# Designing a nanobody against a ribonuclease P protein

The target is the ribonuclease P protein component from Cytophagales.

Target sequence: MFNFPVSERLKSKKIIKQLFSKGKDEFVFPLKVKFILHQTPSSVPPQVLFTVPKRNFKHAVDRNAIKRLLKEAYRLNKHLLKDKAGNYKIATIGFVYIAKEKLPFERIQRKTILIFERFNEKTS

Starting nanobody, numbered sequentially along the chain: QVQLVESGGGLVQAGGSLRLSCAASGFTTSIFFMAWYRQAPGKEREWVAAIFMSTGLEKYADSVKGRFTISRDNAKNTVYLQMNSLKPEDTAVYYCYVVDDRMYWGQGTQVTVSA

Predicted starting complex, target first:
């Protein structure tokens, strides 16, 4: 089952500030990603934020369409973030879409999976 | 020119075992992720197991944890799914899924588990 409840959506302004100022970086075009690790792996799923910069997409309908694609790619693949014990090493993730055009869902999903490969390399 | 050849499906009694293979060829870039999905009649395709090729890290759906084992042979560009303690609810078409600079699906191999 591929759920993505509202409780996993990052809303805290304080945590968002920490994420972008102190978070670790990973980059796989069209995604720039910031993340923070749990101090100890936790059963609590990551809190996740999705950003589409206004400077690249003037119209809110376009930004919202891209956000939906980012959320769907995450929803379908976030199970890959669990370790063998059912725990998560990553506490917080911020996705930033940096392409200047709307890319097909298949490419966004593929790059999301590749980002998770980068996470595995940085957390093992 | 990209080819995925799935094999190892068949009919087996509950409690039995099967080993699926997916041999990948014709790829010009490095495969970084391989997975198994399955689709039962009237249901959505669901993820079963995955392996990240650079680290060898294995991931499993909760419904198959402890019963299924994914493994790889990098020299042959092949991934395997060892399926033990099979149940009738494991009956499905099993699809190989491979990611390099694109995403590819195999043709599927039927697994049928009789009570």
């Amino acid at each position: 089952m591929f759920n993505f409840p509202v409780s996993e959506r990052l809303k805290s302004k304080k945590i968002i500030k920490q994420l972008f100022s102190k978070g670790k970086d990973e980059f796989v075009f069209p995604l720039k990603v910031k993340f923070i690790l749990h101090q100890t792996p936790s059963s609590v799923p990551p809190q996740v934020l999705f950003t589409v910069p206004k400077r690249n997409f003037k119209h809110a309908v376009d930004r919202n369409a891209i956000k939906r694609l980012l959320k769907e790619a995450y929803r379908l693949n976030k199970h890959l973030l669990k370790d063998k014990a059912g725990n998560y090493k990553i506490a917080t993730i911020g996705f930033v879409y940096i392409a200047k055009e709307k890319l097909p869902f298949e490419r966004i999903q593929r790059k999301t999976i590749l980002i998770f490969e980068r996470f595995n390399e940085k957390t093992s | 020119q990209v080819q995925l050849v799935e094999s190892g499906g068949g009919l087996v009694q509950a409690g039995g075992s099967l080993r699926l293979s997916c041999a990948a060829s014709g790829f010009t870039t490095s495969i970084f992720f391989m997975a198994w999905y399955r689709q039962a009649p009237g249901k959505e395709r669901e993820w079963v197991a995955a392996i990240f090729m650079s680290t060898g890290l294995e991931k499993y759906a909760d419904s198959v944890k402890g019963r299924f084992t994914i493994s790889r042979d990098n020299a042959k560009n092949t991934v395997y799914l060892q399926m033990n303690s099979l149940k009738p609810e494991d009956t499905a078409v099993y699809y190989c899924y491979v990611v390099d600079d694109r995403m590819y699906w195999g043709q599927g191999t039927q697994v049928t588990v009789s009570a």

Every structure and every effect on binding described here comes from computer prediction, and none has been measured.

## 1. S54E

The binder's S54, in CDR2, hydrogen-bonds to target E117. What happens when this serine becomes a glutamate?

The mutation is predicted to weaken binding, and the model cannot place the variant reliably. A likely reason is repulsion, since it brings a negative charge toward target E117 and E121. The starting design remains the current lead.

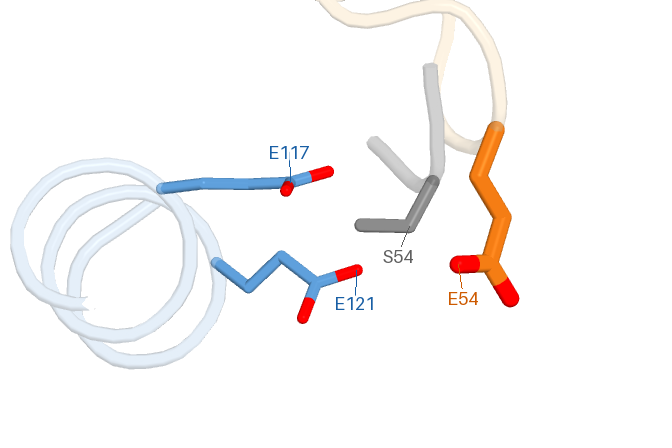
S54E near target E117 and E121, with the old side chain gray, the new one orange and target residues blue. Here and below, any dashes link polar atoms that lie close in one sampled model; the text counts only contacts that most of the models share.

## 2. F32L + T55N + D101W + R102T

The binder's F32 rests on target I113 and L114, and D101 makes a backbone hydrogen bond with target R110. T55 and R102 only graze target E121 and R110, respectively. How does the interface respond to changing all four?

Predicted binding weakens, and no dependable complex emerges. With mutations in all three CDRs, we cannot tell which is responsible.

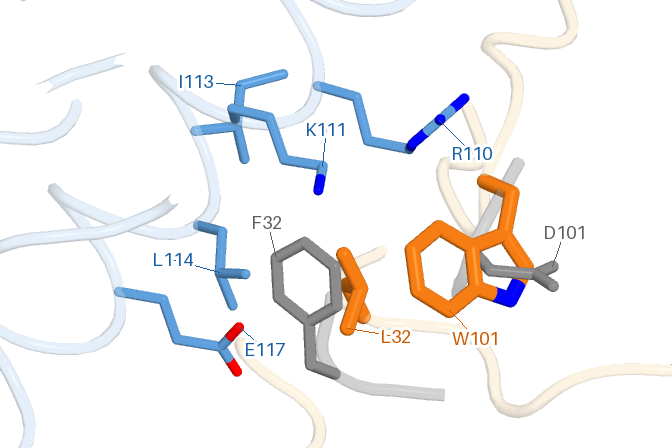
F32L and D101W near target R110, I113, L114 and E117.

## 3. F52P

In CDR2, the binder's F52 lies against target L80 and E117. Can proline stand in for it?

The swap is predicted to weaken binding and leaves the docking uncertain. Proline removes a broad aromatic surface and restricts the backbone, and either could disturb the fit.

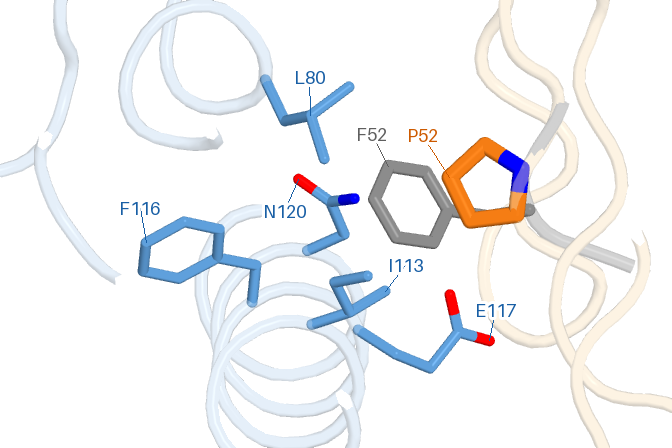
F52P superimposed on the earlier design, near target L80, I113, F116 and E117.

## 4. D101N

The binder's D101, in CDR3, has a backbone hydrogen bond with target R110. What if we keep its shape and remove its charge?

Weaker binding is predicted, with no trustworthy placement. Asparagine could make the same backbone bond, so that contact does not explain the result. Perhaps the negative charge helps beside the positive arginine.

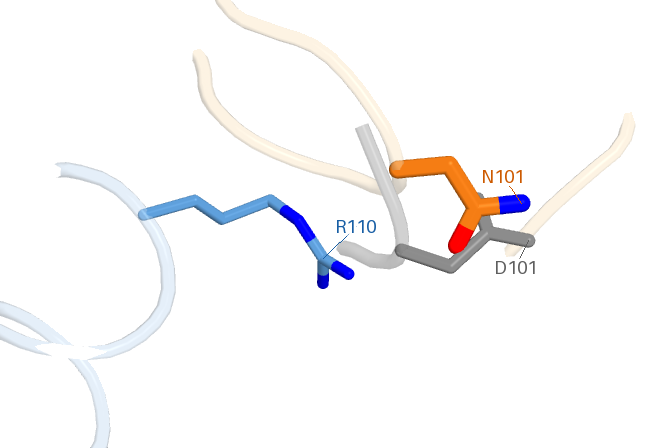
D101N beside target R110.

## 5. F32Y + F33I + F52N + T55W

Three binder phenylalanines meet the target: F32 at I113 and L114, F33 at L80 and I113, and F52 at L80 and E117. The binder's T55 brushes target E121. What comes of replacing them together?

This variant is predicted to weaken binding and finds no clear position on the target. Reshaping so much of the hydrophobic contact is a plausible cause, though no single mutation can be blamed.

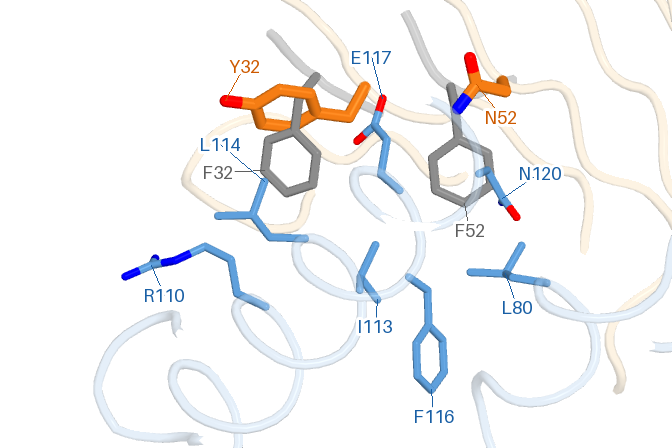
F32Y and F52N near target L80, I113, L114 and E117.

## 6. F32L

The binder's F32, in CDR1, covers target I113 and L114. What does leucine do here on its own?

It is predicted to weaken binding, and the complex becomes uncertain. Leucine is also hydrophobic, so the inference is that its shape suits this spot less well.

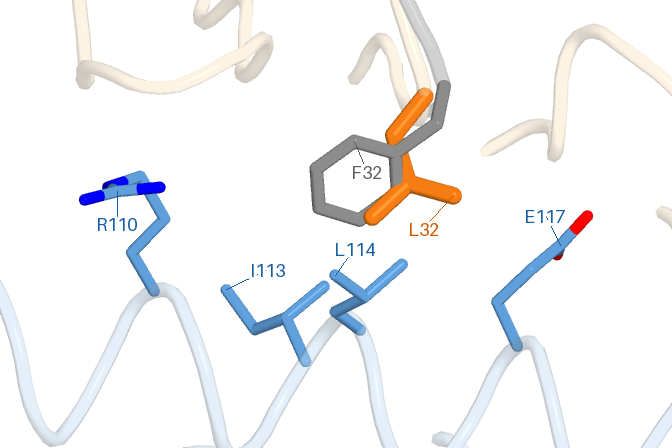
F32L superimposed on the earlier design, near target R110, I113 and L114.

## 7. F32N + L57E + D100E + R102K

The binder's F32 sits on target I113 and L114, and L57 on target N120, while D100 and R102 skim target R110. How do two polar substitutions and two that preserve charge add up?

Together they are predicted to weaken binding, with no convincing arrangement. Losing hydrophobic surface at binder positions 32 and 57 may be the cost, but the effects are not separated.

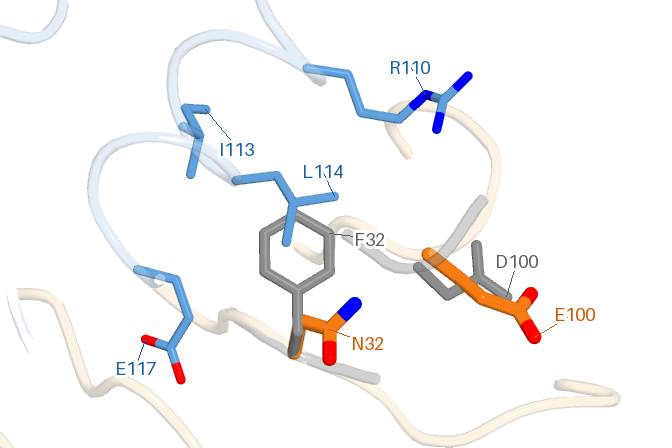
F32N and D100E superimposed on the earlier design, near target R110, I113 and L114.

## 8. M103Q

The binder's M103, in CDR3, leans on target E106, Q109 and R110. Will glutamine, similar in length but polar, serve as well?

The model predicts weaker binding and cannot settle on a placement. Glutamine may reproduce methionine's packing poorly in this design, though that does not show that the position must be hydrophobic.

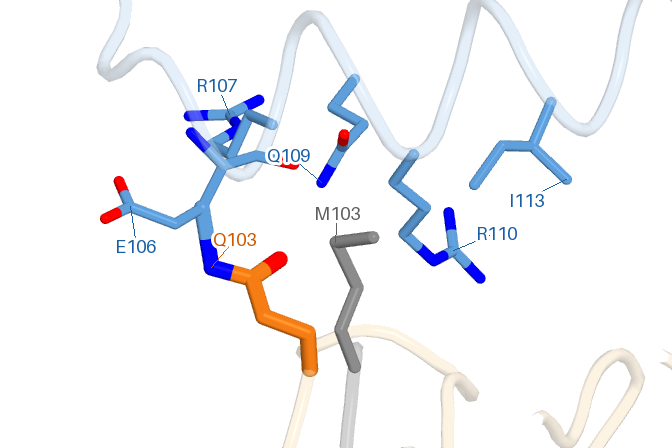
M103Q near target E106, Q109 and R110.

## 9. V99I

The binder's V99, also in CDR3, packs against target R110. What difference does one more carbon make?

V99I is predicted to strengthen binding greatly, and this variant becomes the current lead. I99 reaches target E106 as well as R110, probably filling space along the nonpolar stems of those charged side chains.

Other contacts shift too. The binder's F52 gains target I113, and T55 takes over from S54 in hydrogen-bonding to target E117. The binder's D101 loses its backbone bond with target R110, and M103 its packing on target Q109. The benefit may therefore involve a resettling of the whole interface.

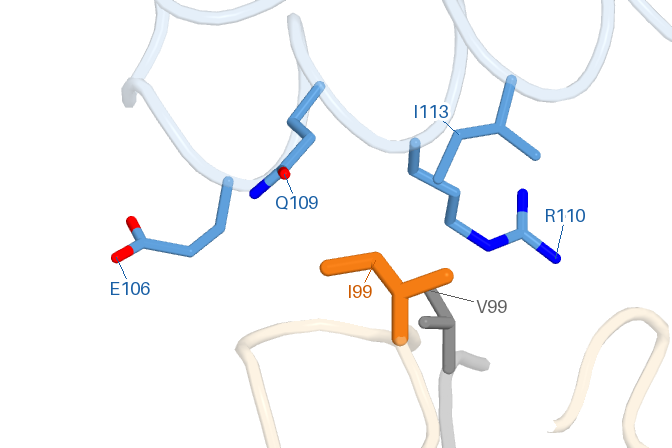
V99I with the two designs superimposed, near target E106, Q109, R110 and I113.

## 10. F32W + F33Y + F52N + L57N

In the current lead, F32 contacts target R110, I113 and L114, and F33 contacts target L80 and I113. The binder's F52 meets target I113 and E117, and L57 meets target N120. What follows from larger rings in CDR1 and asparagines in CDR2?

Predicted binding weakens sharply, and the docking is no longer reliable. Crowding by the rings or lost packing in CDR2 could each account for it.

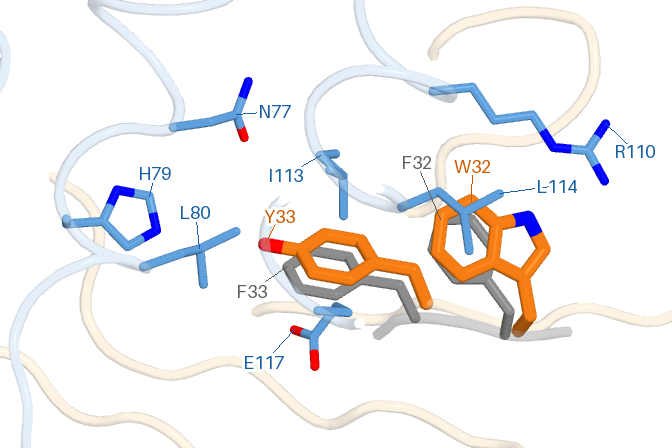
F32W and F33Y near target L80, R110, I113 and L114.

## 11. F52L + S54R + I99Y + R102Q

The binder's F52 packs against target I113 and E117, and S54 now only grazes E117. In CDR3, I99 touches target E106 and R110, and R102 touches E106. Where does this combination leave us?

It is predicted to weaken binding greatly, with no credible complex. Tyrosine may be too bulky at binder position 99, or leucine too small at 52, but we cannot judge any of the four individually.

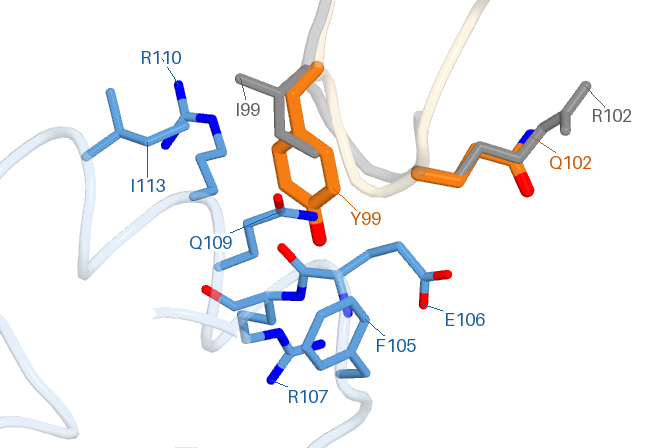
I99Y and R102Q superimposed on the earlier design, near target E106, Q109 and R110.

## 12. F32I + S54R + L57I + M103S

The binder's F32 lies on target R110, I113 and L114, and L57 on target N120. S54 makes slight contact with target E117, as M103 does with target F105, E106 and Q109. What should we expect from this set?

The variant is predicted to strengthen binding and becomes the current lead, with V99I retained. R54 forms salt bridges with target E117 and E121 and a backbone hydrogen bond with E117, although it also lies near the like-charged target R118. I32 keeps target R110 and L114, I57 spans target N120 and E121, and S103 makes a backbone bond with target E106. The binder's F52 adds target L80 and F116, and T55 adds a backbone bond with target E117.

Charge pairing is an attractive explanation, given the result for S54E. Yet S54R also appeared in variant 11 and was never tried alone, so the credit belongs to the group.

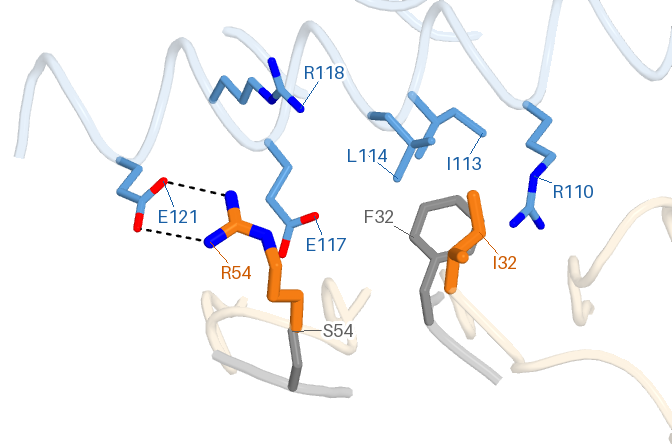
F32I and S54R near target R110, L114, E117, R118 and E121.

## 13. I32G + F52Q + M53L + Y97E

The binder's I32 rests on target R110 and L114, and F52 on target L80, I113, F116 and E117. M53 brushes target E117, while Y97 hydrogen-bonds to target Q109. How much do these side chains matter?

Replacing them is predicted to weaken binding substantially, and the placement becomes doubtful. Stripping hydrophobic packing from binder positions 32 and 52 is a likely contributor, although the other mutations may matter too.

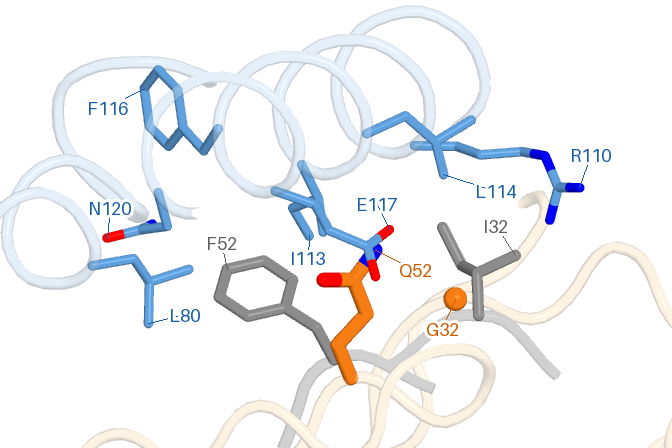
F52Q and I32G superimposed on the earlier design, near target L80, L114, F116 and E117.

## 14. I32L

The binder's I32 packs against target R110 and L114. Does it matter where the side chain branches?

Leucine is predicted to weaken binding greatly. L32 touches the same two target residues, and the only contact lost is between binder F52 and target F116, so the contacts explain little of so large a drop. Together with F32L, this suggests a position sensitive to exact shape.

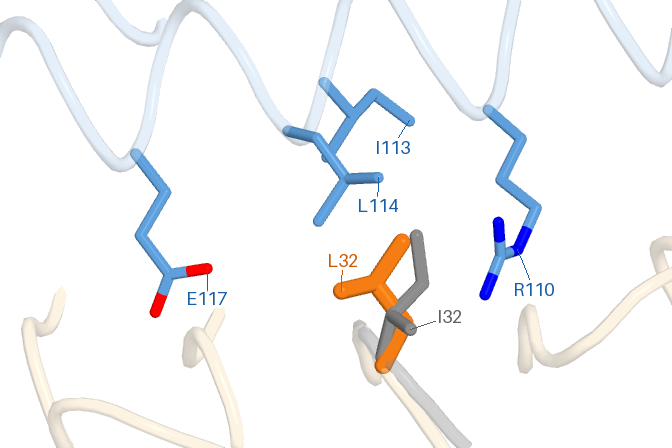
I32L near target R110, I113 and L114.

## 15. T29F

The binder's T29, in CDR1, has no lasting contact with the target. What does an aromatic ring do here?

Predicted binding is essentially unchanged, and the current lead stays. F29 makes no lasting contact either, presumably because the position lies too far from the target.

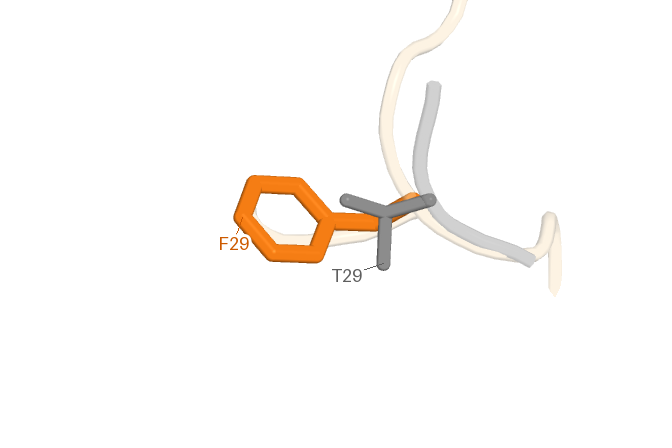
T29F, with no target residue close enough to be drawn.

## 16. T55S

The binder's T55 makes side-chain and backbone hydrogen bonds with target E117 and packs against target E117 and E121. Is its methyl group needed?

Removing it leaves predicted binding about the same, so T55 is retained. S55 preserves all these contacts, suggesting that the hydroxyl and backbone do the work.

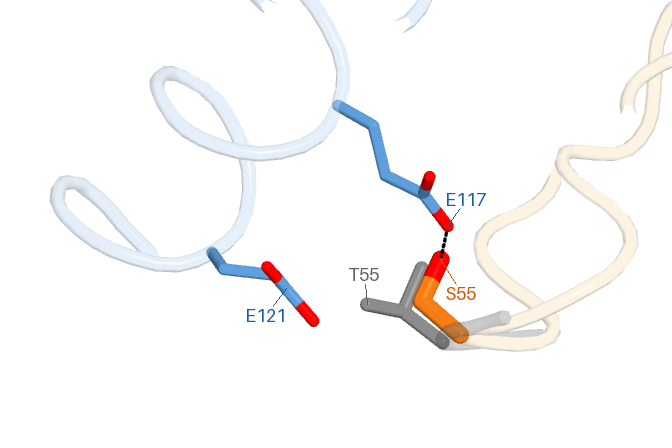
T55S beside target E117 and E121.

## 17. S103K

The binder's S103 has a backbone hydrogen bond with target E106. What happens with a long, positive side chain here?

Little changes in predicted binding, and the mutation is not carried forward. K103 only skims target L76, F105, E106 and Q109. The binder's D100 trades its backbone bond with target R110 for a salt bridge, and I99 gains packing on target E106. Meanwhile, binder W47 loses target L80, and Y97 loses its bond to target Q109. These gains and losses may roughly cancel.

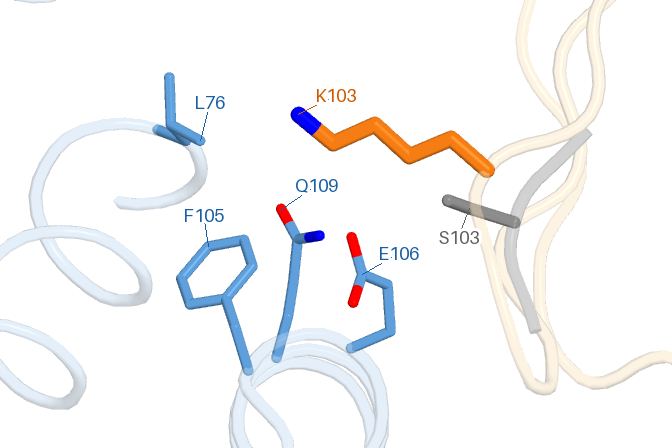
S103K near target L76, F105, E106 and Q109.

## What this target wants from a binder

The best design is variant 12, carrying F32I + S54R + L57I + V99I + M103S. Its modelled interface is confident, and it is predicted to bind far more strongly than the starting nanobody.

Final sequence: QVQLVESGGGLVQAGGSLRLSCAASGFTTSIIFMAWYRQAPGKEREWVAAIFMRTGIEKYADSVKGRFTISRDNAKNTVYLQMNSLKPEDTAVYYCYVIDDRSYWGQGTQVTVSA

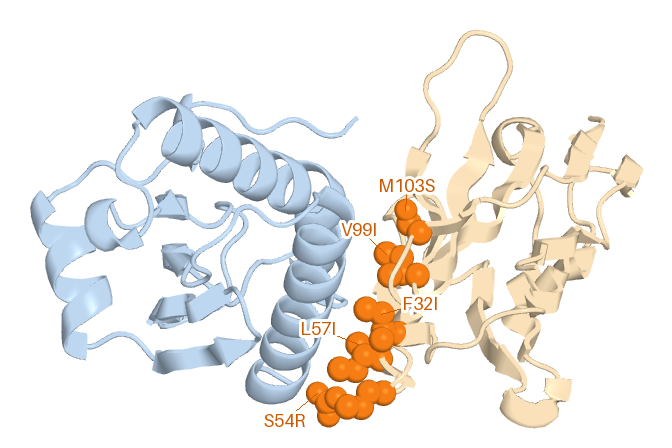
The final complex, with the target pale blue, the binder pale orange and the side chains that differ from the start as orange spheres.

The predictions favor hydrophobic cover for target L80, I113, L114 and F116, supplied by the binder's I32, F33, W47 and F52. They also favor isoleucine at binder position 99, against target R110, the only mutation predicted to strengthen binding on its own.

At target E117 and E121, the favored design offers a positive R54 and a small hydroxyl side chain at 55, with I57 packing alongside on target N120 and E121. The binder's Y97, D100 and S103 hydrogen-bond to target Q109, R110 and E106, respectively. Its framework residues K59, D62 and K65 add polar contacts with the target loop at K82 and K84, though these were never varied.

On the binder, the predictions argue against leucine at 32, proline at 52 and glutamate at 54, and, at least in the starting design, asparagine at 101 and glutamine at 103. Every variant that replaced F52 fared worse, although most carried other mutations too. The apparent room for variation lies in phenylalanine at 29, serine at 55 and lysine at 103.